An arginine on one of the target's strands offers a positive charge beside a patch of greasy side chains, so a binder at this site has both kinds of chemistry to satisfy. The target is a DUF4907 domain-containing protein from Chitinophaga, and the binder is a nanobody. Every structure and binding effect described here comes from computation, not measurement.

The target sequence, which may be one domain of the protein: MIKITKQRVFMIAGLLLLATILFQGWQRQQSAPAKMAVTGNIRLEPYAIGAGWGYRVYVNDRRFINQDQVPALSGKHVFANRDEAMRVGNLVVEKIRHQELPYVTIAELQALQVSAAVKE

The starting nanobody, numbered sequentially rather than by an antibody scheme: QVQLQESGGGLVQAGGSLRLSCAASGSISNMLAIDWDRQAPGKQRELVATILFTGSIYYADSVKGRFTISRDNAKNTVYLQMNSLKPEDTAVYYCNALSFGRGQPLSQYWGQGTQVTVSS

Backbone model:
Amino acid sequence: MIKITKQRVFMIAGLLLLATILFQGWQRQQSAPAKMAVTGNIRLEPYAIGAGWGYRVYVNDRRFINQDQVPALSGKHVFANRDEAMRVGNLVVEKIRHQELPYVTIAELQALQVSAAVKE
Amino acid sequence: QVQLQESGGGLVQAGGSLRLSCAASGSISNMLAIDWDRQAPGKQRELVATILFTGSIYYADSVKGRFTISRDNAKNTVYLQMNSLKPEDTAVYYCNALSFGRGQPLSQYWGQGTQVTVSS
Repeated sequence: MIKITKQRVFMIAGLLLLATILFQGWQRQQSAPAKMAVTGNIRLEPYAIGAGWGYRVYVNDRRFINQDQVPALSGKHVFANRDEAMRVGNLVVEKIRHQELPYVTIAELQALQVSAAVKE
Repeated sequence: QVQLQESGGGLVQAGGSLRLSCAASGSISNMLAIDWDRQAPGKQRELVATILFTGSIYYADSVKGRFTISRDNAKNTVYLQMNSLKPEDTAVYYCNALSFGRGQPLSQYWGQGTQVTVSS
């Protein structure tokens, strides 16, 4: 029969306390904000919205852009189909990859044959 | 390199308001996005609000109608006005930016965070 002495109880309790402190310290470290510059992994996907389409751009698996309307136009215009949304989304991603602010102009929408911009 | 510093956190009663500020060390007009995230104890960090380089704004459903993000490019500062605060809004709030700092690749920069505590 193994008897638990007072000294062994202190040692076990001390080890459990130390383990708890280390685990809590490790948890706080995982929760601490990271000041880090990270080269972004950029992903583009289309999505359906209402009777039309939009696109999403992700950087490091965070949603960066949720474009539910054709940019640059007055009024609320969705992309008419998946291909239009992807053509504009690809232009946006390429501008980001070339370290440009990805503004989209009406001329670019017309060149990409986005139906909401091609009127005349 | 961009540095971000949050301020304006504190203790407030439920139903109250706080305004958070995120001061940037450089121009915010060239940033692709500036976000507010929050992290409650024991929970994953979540996106709260985003303002894009175009001025487009997104809110998480949990704060929509109660929180307002805005920016002042002259002061290089982004704000989060938090109204109708609830105990579940208790968290550390982080400002972060997505930018091409001085010809660098696309990078994400984080502030140190500011504590918001909402008592019932």

That arginine, the target's Arg62, starts out forming salt bridges with the nanobody's Asp35 in CDR1 and Asp37 in the framework. Nearby, the target's Phe64 is covered by binder residues Leu32, Ala33, Leu52 and Leu98. Phe53 in CDR2 rests on a target loop containing Leu101, Pro102 and Tyr103, while CDR3 reaches the target's Val59 and Ile96. Each candidate is built on the best design so far, the template, and compared with it.

The first candidate changes aspartate 35 to tyrosine and leucine 106 to threonine, and predicted affinity falls sharply. In the template, Asp35 pairs with the target's Arg62, and Leu106 in CDR3 leans on the target's Val59. Tyrosine removes the charge, and threonine is shorter and more polar than leucine. Either could matter, but the mutations come together and no reliable pose emerges to tell them apart.

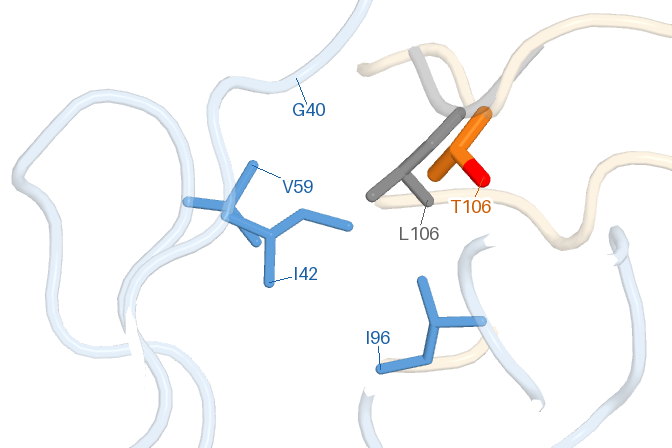
Leucine 106 to threonine, laid onto the template's pose near target Gly40, Ile42, Val59 and Ile96, with the old side chain gray, the new one orange and the target blue. Throughout, dashed lines are the polar contacts of just the one model drawn; the text follows the consensus of the predictions, so the two can differ.

Changing asparagine 96 to leucine, at the base of CDR3, leaves predicted binding essentially unchanged. Both side chains only graze the target's Arg62, so the added hydrocarbon has little to cover. The binder's Trp110 picks up the target's Met36 without evident benefit, and the template stays.

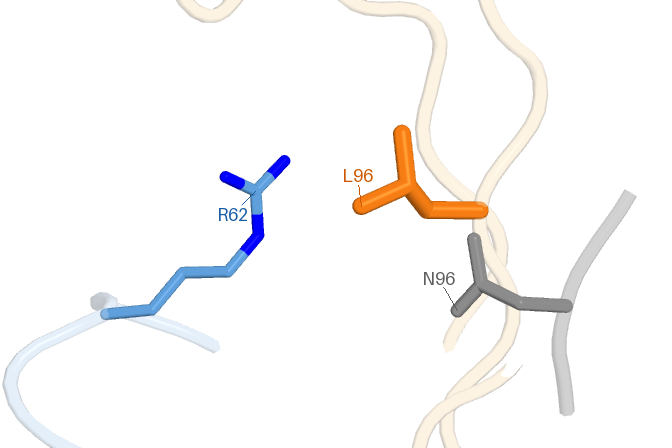
Asparagine 96 to leucine, beside the target's Arg62.

Glycine 103 to alanine, also in CDR3, is expected to enhance affinity. Neither residue makes lasting contact with the target, but the neighbors shift. The binder's Phe100 gains the target's Leu101 as the binder's Leu32 loses it. The backbone of binder Gly101 now hydrogen bonds to target Gln99, and binder Leu106 reaches target Ile96. Alanine allows fewer backbone conformations than glycine, so it may steady the loop in a useful shape. This becomes the template.

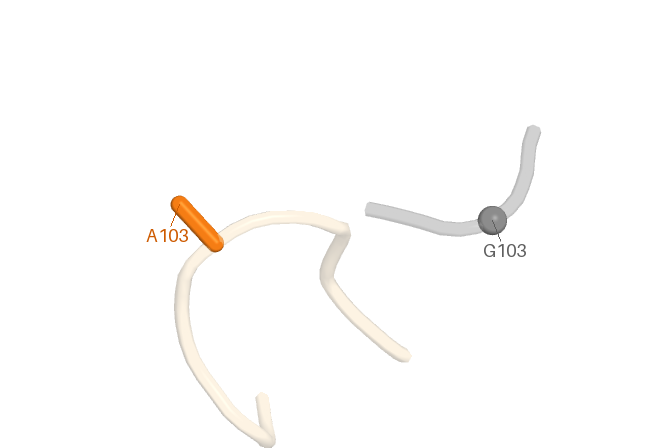
Glycine 103 to alanine, with no target residue close enough to draw.

With phenylalanine 53 to methionine and leucine 106 to isoleucine, the next candidate underperforms badly in silico. The template's Phe53 lies against the target's Leu101, Pro102 and Tyr103, and its Leu106 against the target's Ile42, Val59 and Ile96. Both replacements are hydrophobic, yet the complex cannot be modelled with confidence, so this pair alone does not reveal the cause.

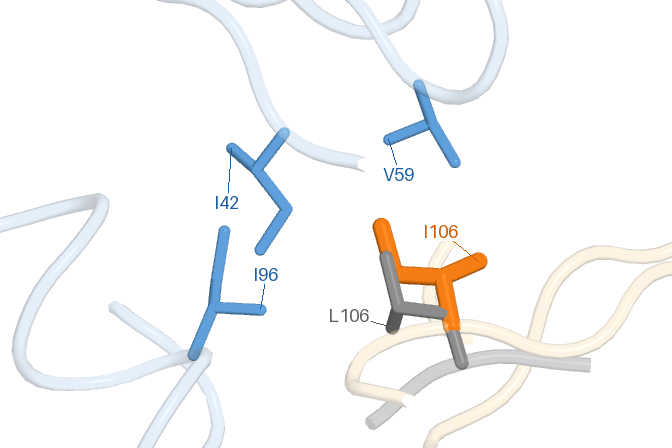
Leucine 106 to isoleucine, laid onto the template's pose near target Ile42, Val59 and Ile96.

Leucine 106 to isoleucine on its own makes no real difference to predicted affinity. Isoleucine meets the same target residues, Ile42, Val59 and Ile96, so this patch seems to accept either shape. That points to methionine 53, alone or in combination, as the previous candidate's problem: a flexible chain may replace a flat ring poorly. The template keeps Leu106.

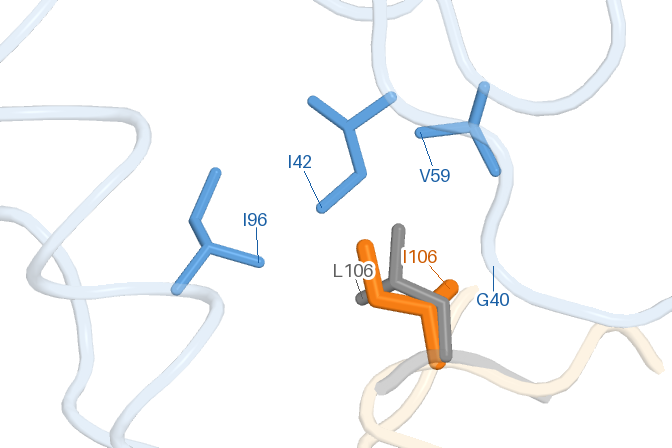
Leucine 106 to isoleucine, among the target's Gly40, Ile42, Val59 and Ile96.

When phenylalanine 100 in CDR3 is changed to leucine, predicted binding is greatly reduced. The ring spans the target's Ile96, Gln99, Glu100 and Leu101, where a helix gives way to a loop. Leucine keeps the loop contacts but misses Ile96, and the binder's Thr54 also loses the target's Tyr103. A new hydrogen bond from the backbone of binder Arg102 to target Gln99 does not compensate. The ring's reach appears to matter.

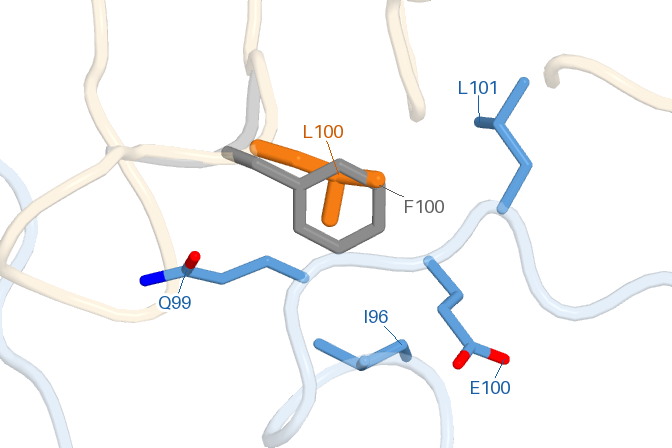
Phenylalanine 100 to leucine, against the target's Ile96, Gln99, Glu100 and Leu101.

Asparagine 96 to aspartate is expected to reduce affinity. It does turn a glancing contact with the target's Arg62 into a salt bridge. However, the binder's Trp110 comes off that arginine and its Gly101 loses the hydrogen bond to target Gln99, though binder Leu32 regains target Leu101. With the binder's Asp35 and Asp37 already serving Arg62, another negative charge may cost more in crowding and lost hydration than it returns.

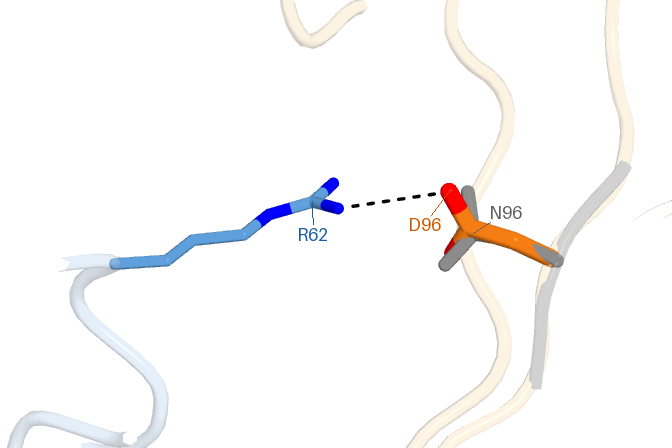
Asparagine 96 to aspartate, next to the target's Arg62.

A candidate combining phenylalanine 53 to tyrosine with serine 107 to alanine outperforms the template in silico. Tyr53 preserves the ring's contacts with the target's Leu101, Pro102 and Tyr103, adds Phe64, and hydrogen bonds to the backbone of Pro102. In CDR3, Ala107 touches the target's Met36, where serine had no steady partner, and binder Leu106 gains target Thr39. Either mutation could contribute, and both are carried forward.

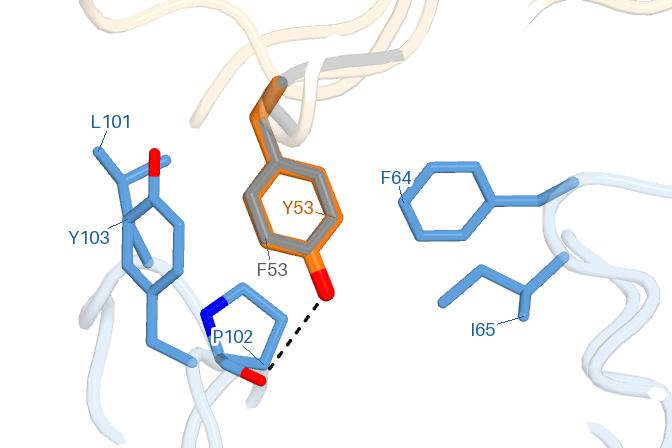
Phenylalanine 53 to tyrosine, with the target's Phe64, Ile65, Leu101, Pro102 and Tyr103.

Predicted affinity falls when leucine 98 in CDR3 is changed to isoleucine. Leucine bridges the target's Val59 and Phe64, whereas isoleucine holds only Phe64, and the backbone of binder Pro105 loses its hydrogen bond to target Gln99. Isoleucine has the same atoms but branches closer to the backbone. The swap tolerated at binder position 106 seems to spoil a more exact fit here.

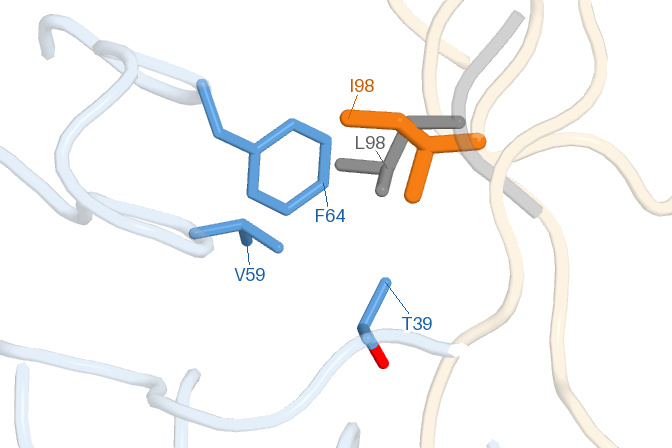
Leucine 98 to isoleucine, near the target's Thr39, Val59 and Phe64.

Serine 29 to leucine, in CDR1, leaves predicted affinity about where it was. Either residue merely brushes the target's Leu101, so the position is probably too peripheral for a greasier side chain to help. Serine stays.

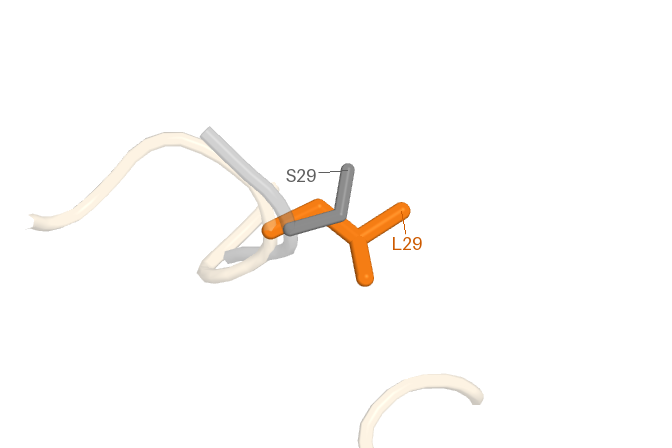
Serine 29 to leucine, with no target residue near enough to show.

Pairing leucine 52 to threonine with phenylalanine 100 to leucine reduces predicted binding. In CDR2, the shorter Thr52 hardly reaches the target's Phe64, and binder Leu100 again misses target Ile96. The binder's Tyr53 and Thr54 also lose the target's Leu101 and Tyr103, respectively. Leucine 100 alone gave a larger drop on an earlier template, so the part played by threonine cannot be read from this result.

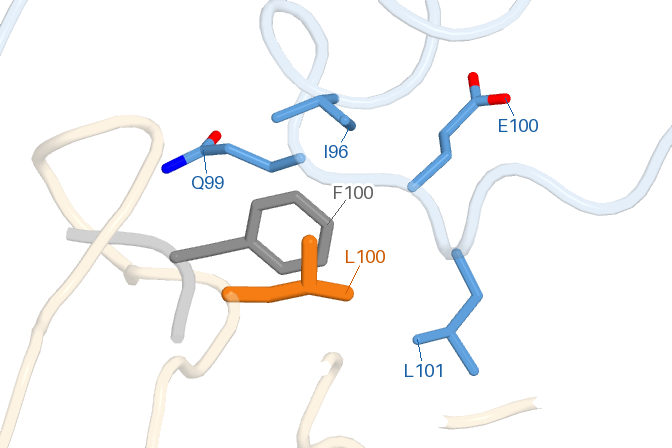
Phenylalanine 100 to leucine, shown with the target's Ile96, Gln99, Glu100 and Leu101.

Next come alanine 107 to tyrosine and glutamine 108 to phenylalanine, and the candidate underperforms in silico. Both CDR3 rings find partners: Tyr107 covers the target's Lys35, Met36 and Ala37, and Phe108 meets its Val38, Val59 and Arg62. But the backbone pairing slips. Binder position 108 now hydrogen bonds to target Met36 instead of Ala37, and binder Leu106 to target Val38 instead of Thr39. That shift along the strand may outweigh the added packing, though neither mutation can be singled out.

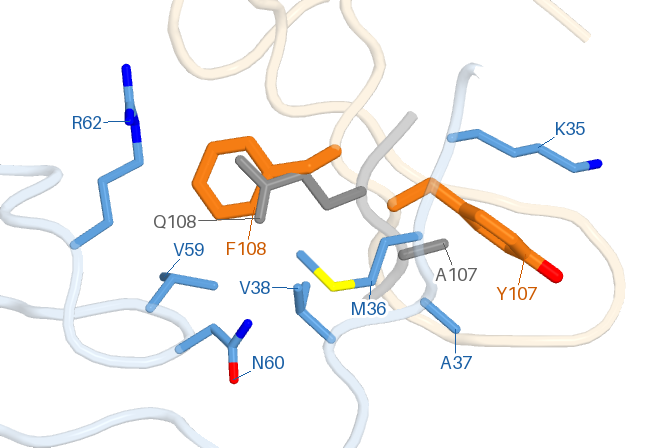
Alanine 107 to tyrosine and glutamine 108 to phenylalanine, with target Lys35, Met36, Ala37, Val38, Val59, Asn60 and Arg62.

Glutamine 108 to tyrosine, by itself, improves predicted binding. The backbone hydrogen bond to the target's Ala37 survives, and the new side chain both lies against the target's Arg62 and hydrogen bonds to it. Tyrosine suits arginine, offering an aromatic face and a hydroxyl without adding charge. Binder Leu106 loses its packing against target Thr39, but binder Gln104 gains that contact and hydrogen bonds to the backbone of target Gly40. Tyr108 joins the template.

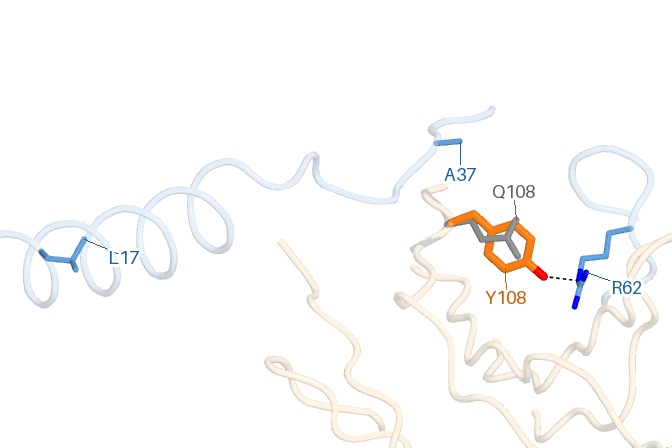
Glutamine 108 to tyrosine, with the target's Leu17, Ala37 and Arg62.

Trimming isoleucine 34 to valine in CDR1 is expected to reduce affinity. Neither side chain steadily touches the target, so direct contacts do not explain it. Elsewhere, binder Phe100 loses target Ile96 and binder Gly101 loses its bond to target Gln99, while binder Leu106 pairs with target Val38. Ile34 may support the binding loops from inside the nanobody.

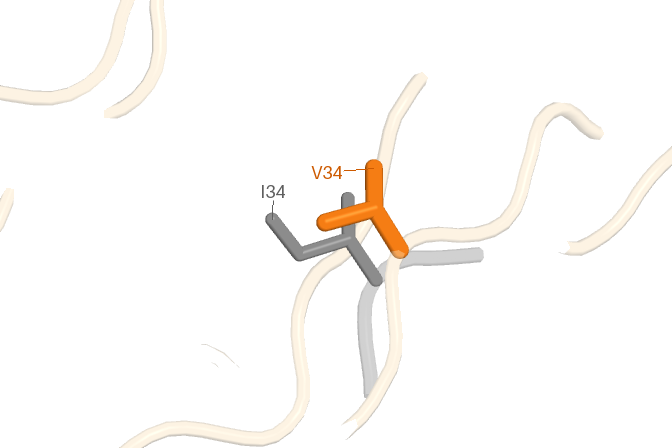
Isoleucine 34 to valine, with no target residue in drawing range.

With proline 105 changed to asparagine in CDR3, predicted binding is effectively unchanged. Proline touches the target's Gly40, and its backbone hydrogen bonds to the target's Gln99. Asparagine lies against the target's Val38 and Thr39 instead, while the binder's Gln104 loses its hold on that stretch. The exchange looks roughly even, and proline stays.

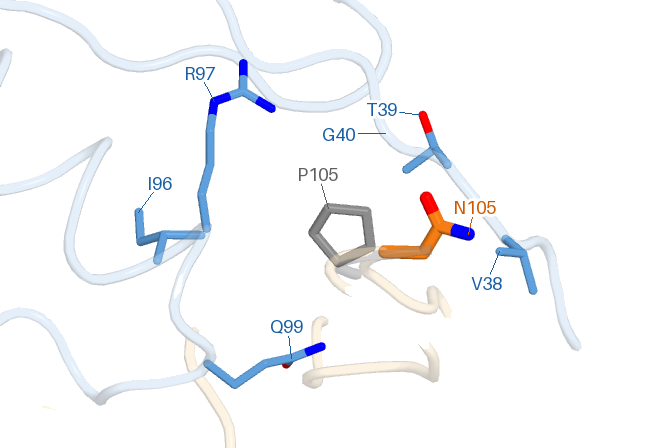
Proline 105 to asparagine, with the target's Val38, Thr39, Gly40, Ile96, Arg97 and Gln99.

Leucine 98 to tryptophan makes predicted affinity fall steeply. The large ring keeps the target's Val59 and Phe64 and extends to its Arg62. Meanwhile, the binder's Asp35 loses its salt bridge to that arginine, binder Leu52 leaves target Phe64, and binder Leu32 leaves target Pro102. Tryptophan probably wedges the center of the interface apart, and new contacts elsewhere do not make up for it.

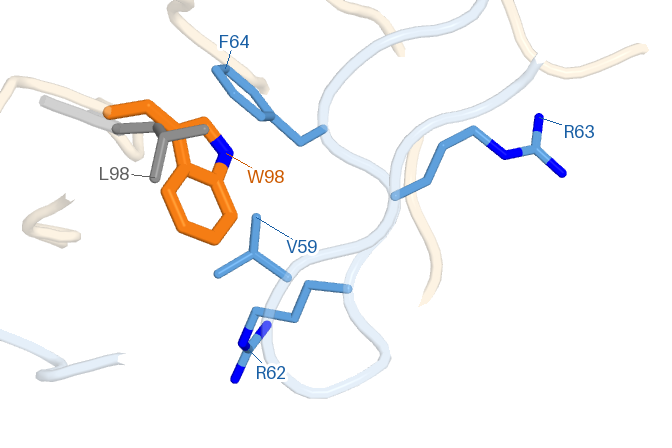
Leucine 98 to tryptophan, beside the target's Val59, Arg62, Arg63 and Phe64.

The best design overall carries phenylalanine 53 to tyrosine, glycine 103 to alanine, serine 107 to alanine and glutamine 108 to tyrosine. It far outperforms the starting nanobody in silico, with a confidently modelled interface.

Its sequence: QVQLQESGGGLVQAGGSLRLSCAASGSISNMLAIDWDRQAPGKQRELVATILYTGSIYYADSVKGRFTISRDNAKNTVYLQMNSLKPEDTAVYYCNALSFGRAQPLAYYWGQGTQVTVSS

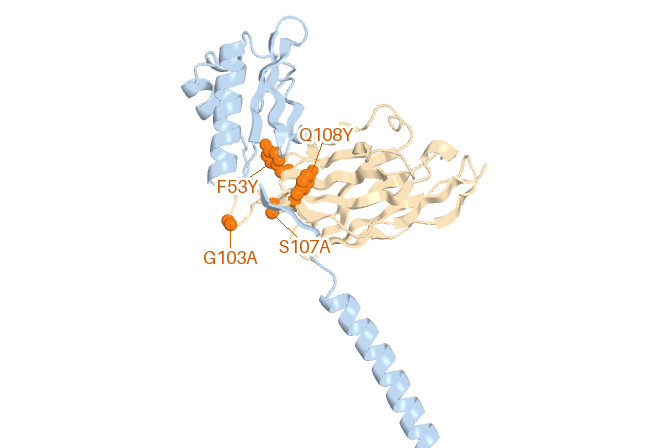
The final complex, with the target pale blue, the binder pale orange and the side chains that differ from the start as orange spheres.

Around this target's Arg62, the predictions favor keeping the binder's Asp35 and Asp37 and adding a tyrosine at 108. For the hydrophobic surface, they favor leucine at binder position 98, between the target's Val59 and Phe64, and leucine or isoleucine at 106. Aromatic rings suit binder positions 53 and 100, with tyrosine along the target's Leu101 to Tyr103 loop and phenylalanine reaching its Ile96. Alanine at binder position 103 and isoleucine at 34 seem to help indirectly, by shaping the loops.

The predictions argue against another acid at binder position 96, a smaller side chain at 100, and extra bulk or early branching at 98. They also disfavor combinations that shift CDR3 along the target's strand. Added contacts appear to help here only when the existing salt bridges, backbone pairing and central packing stay in place.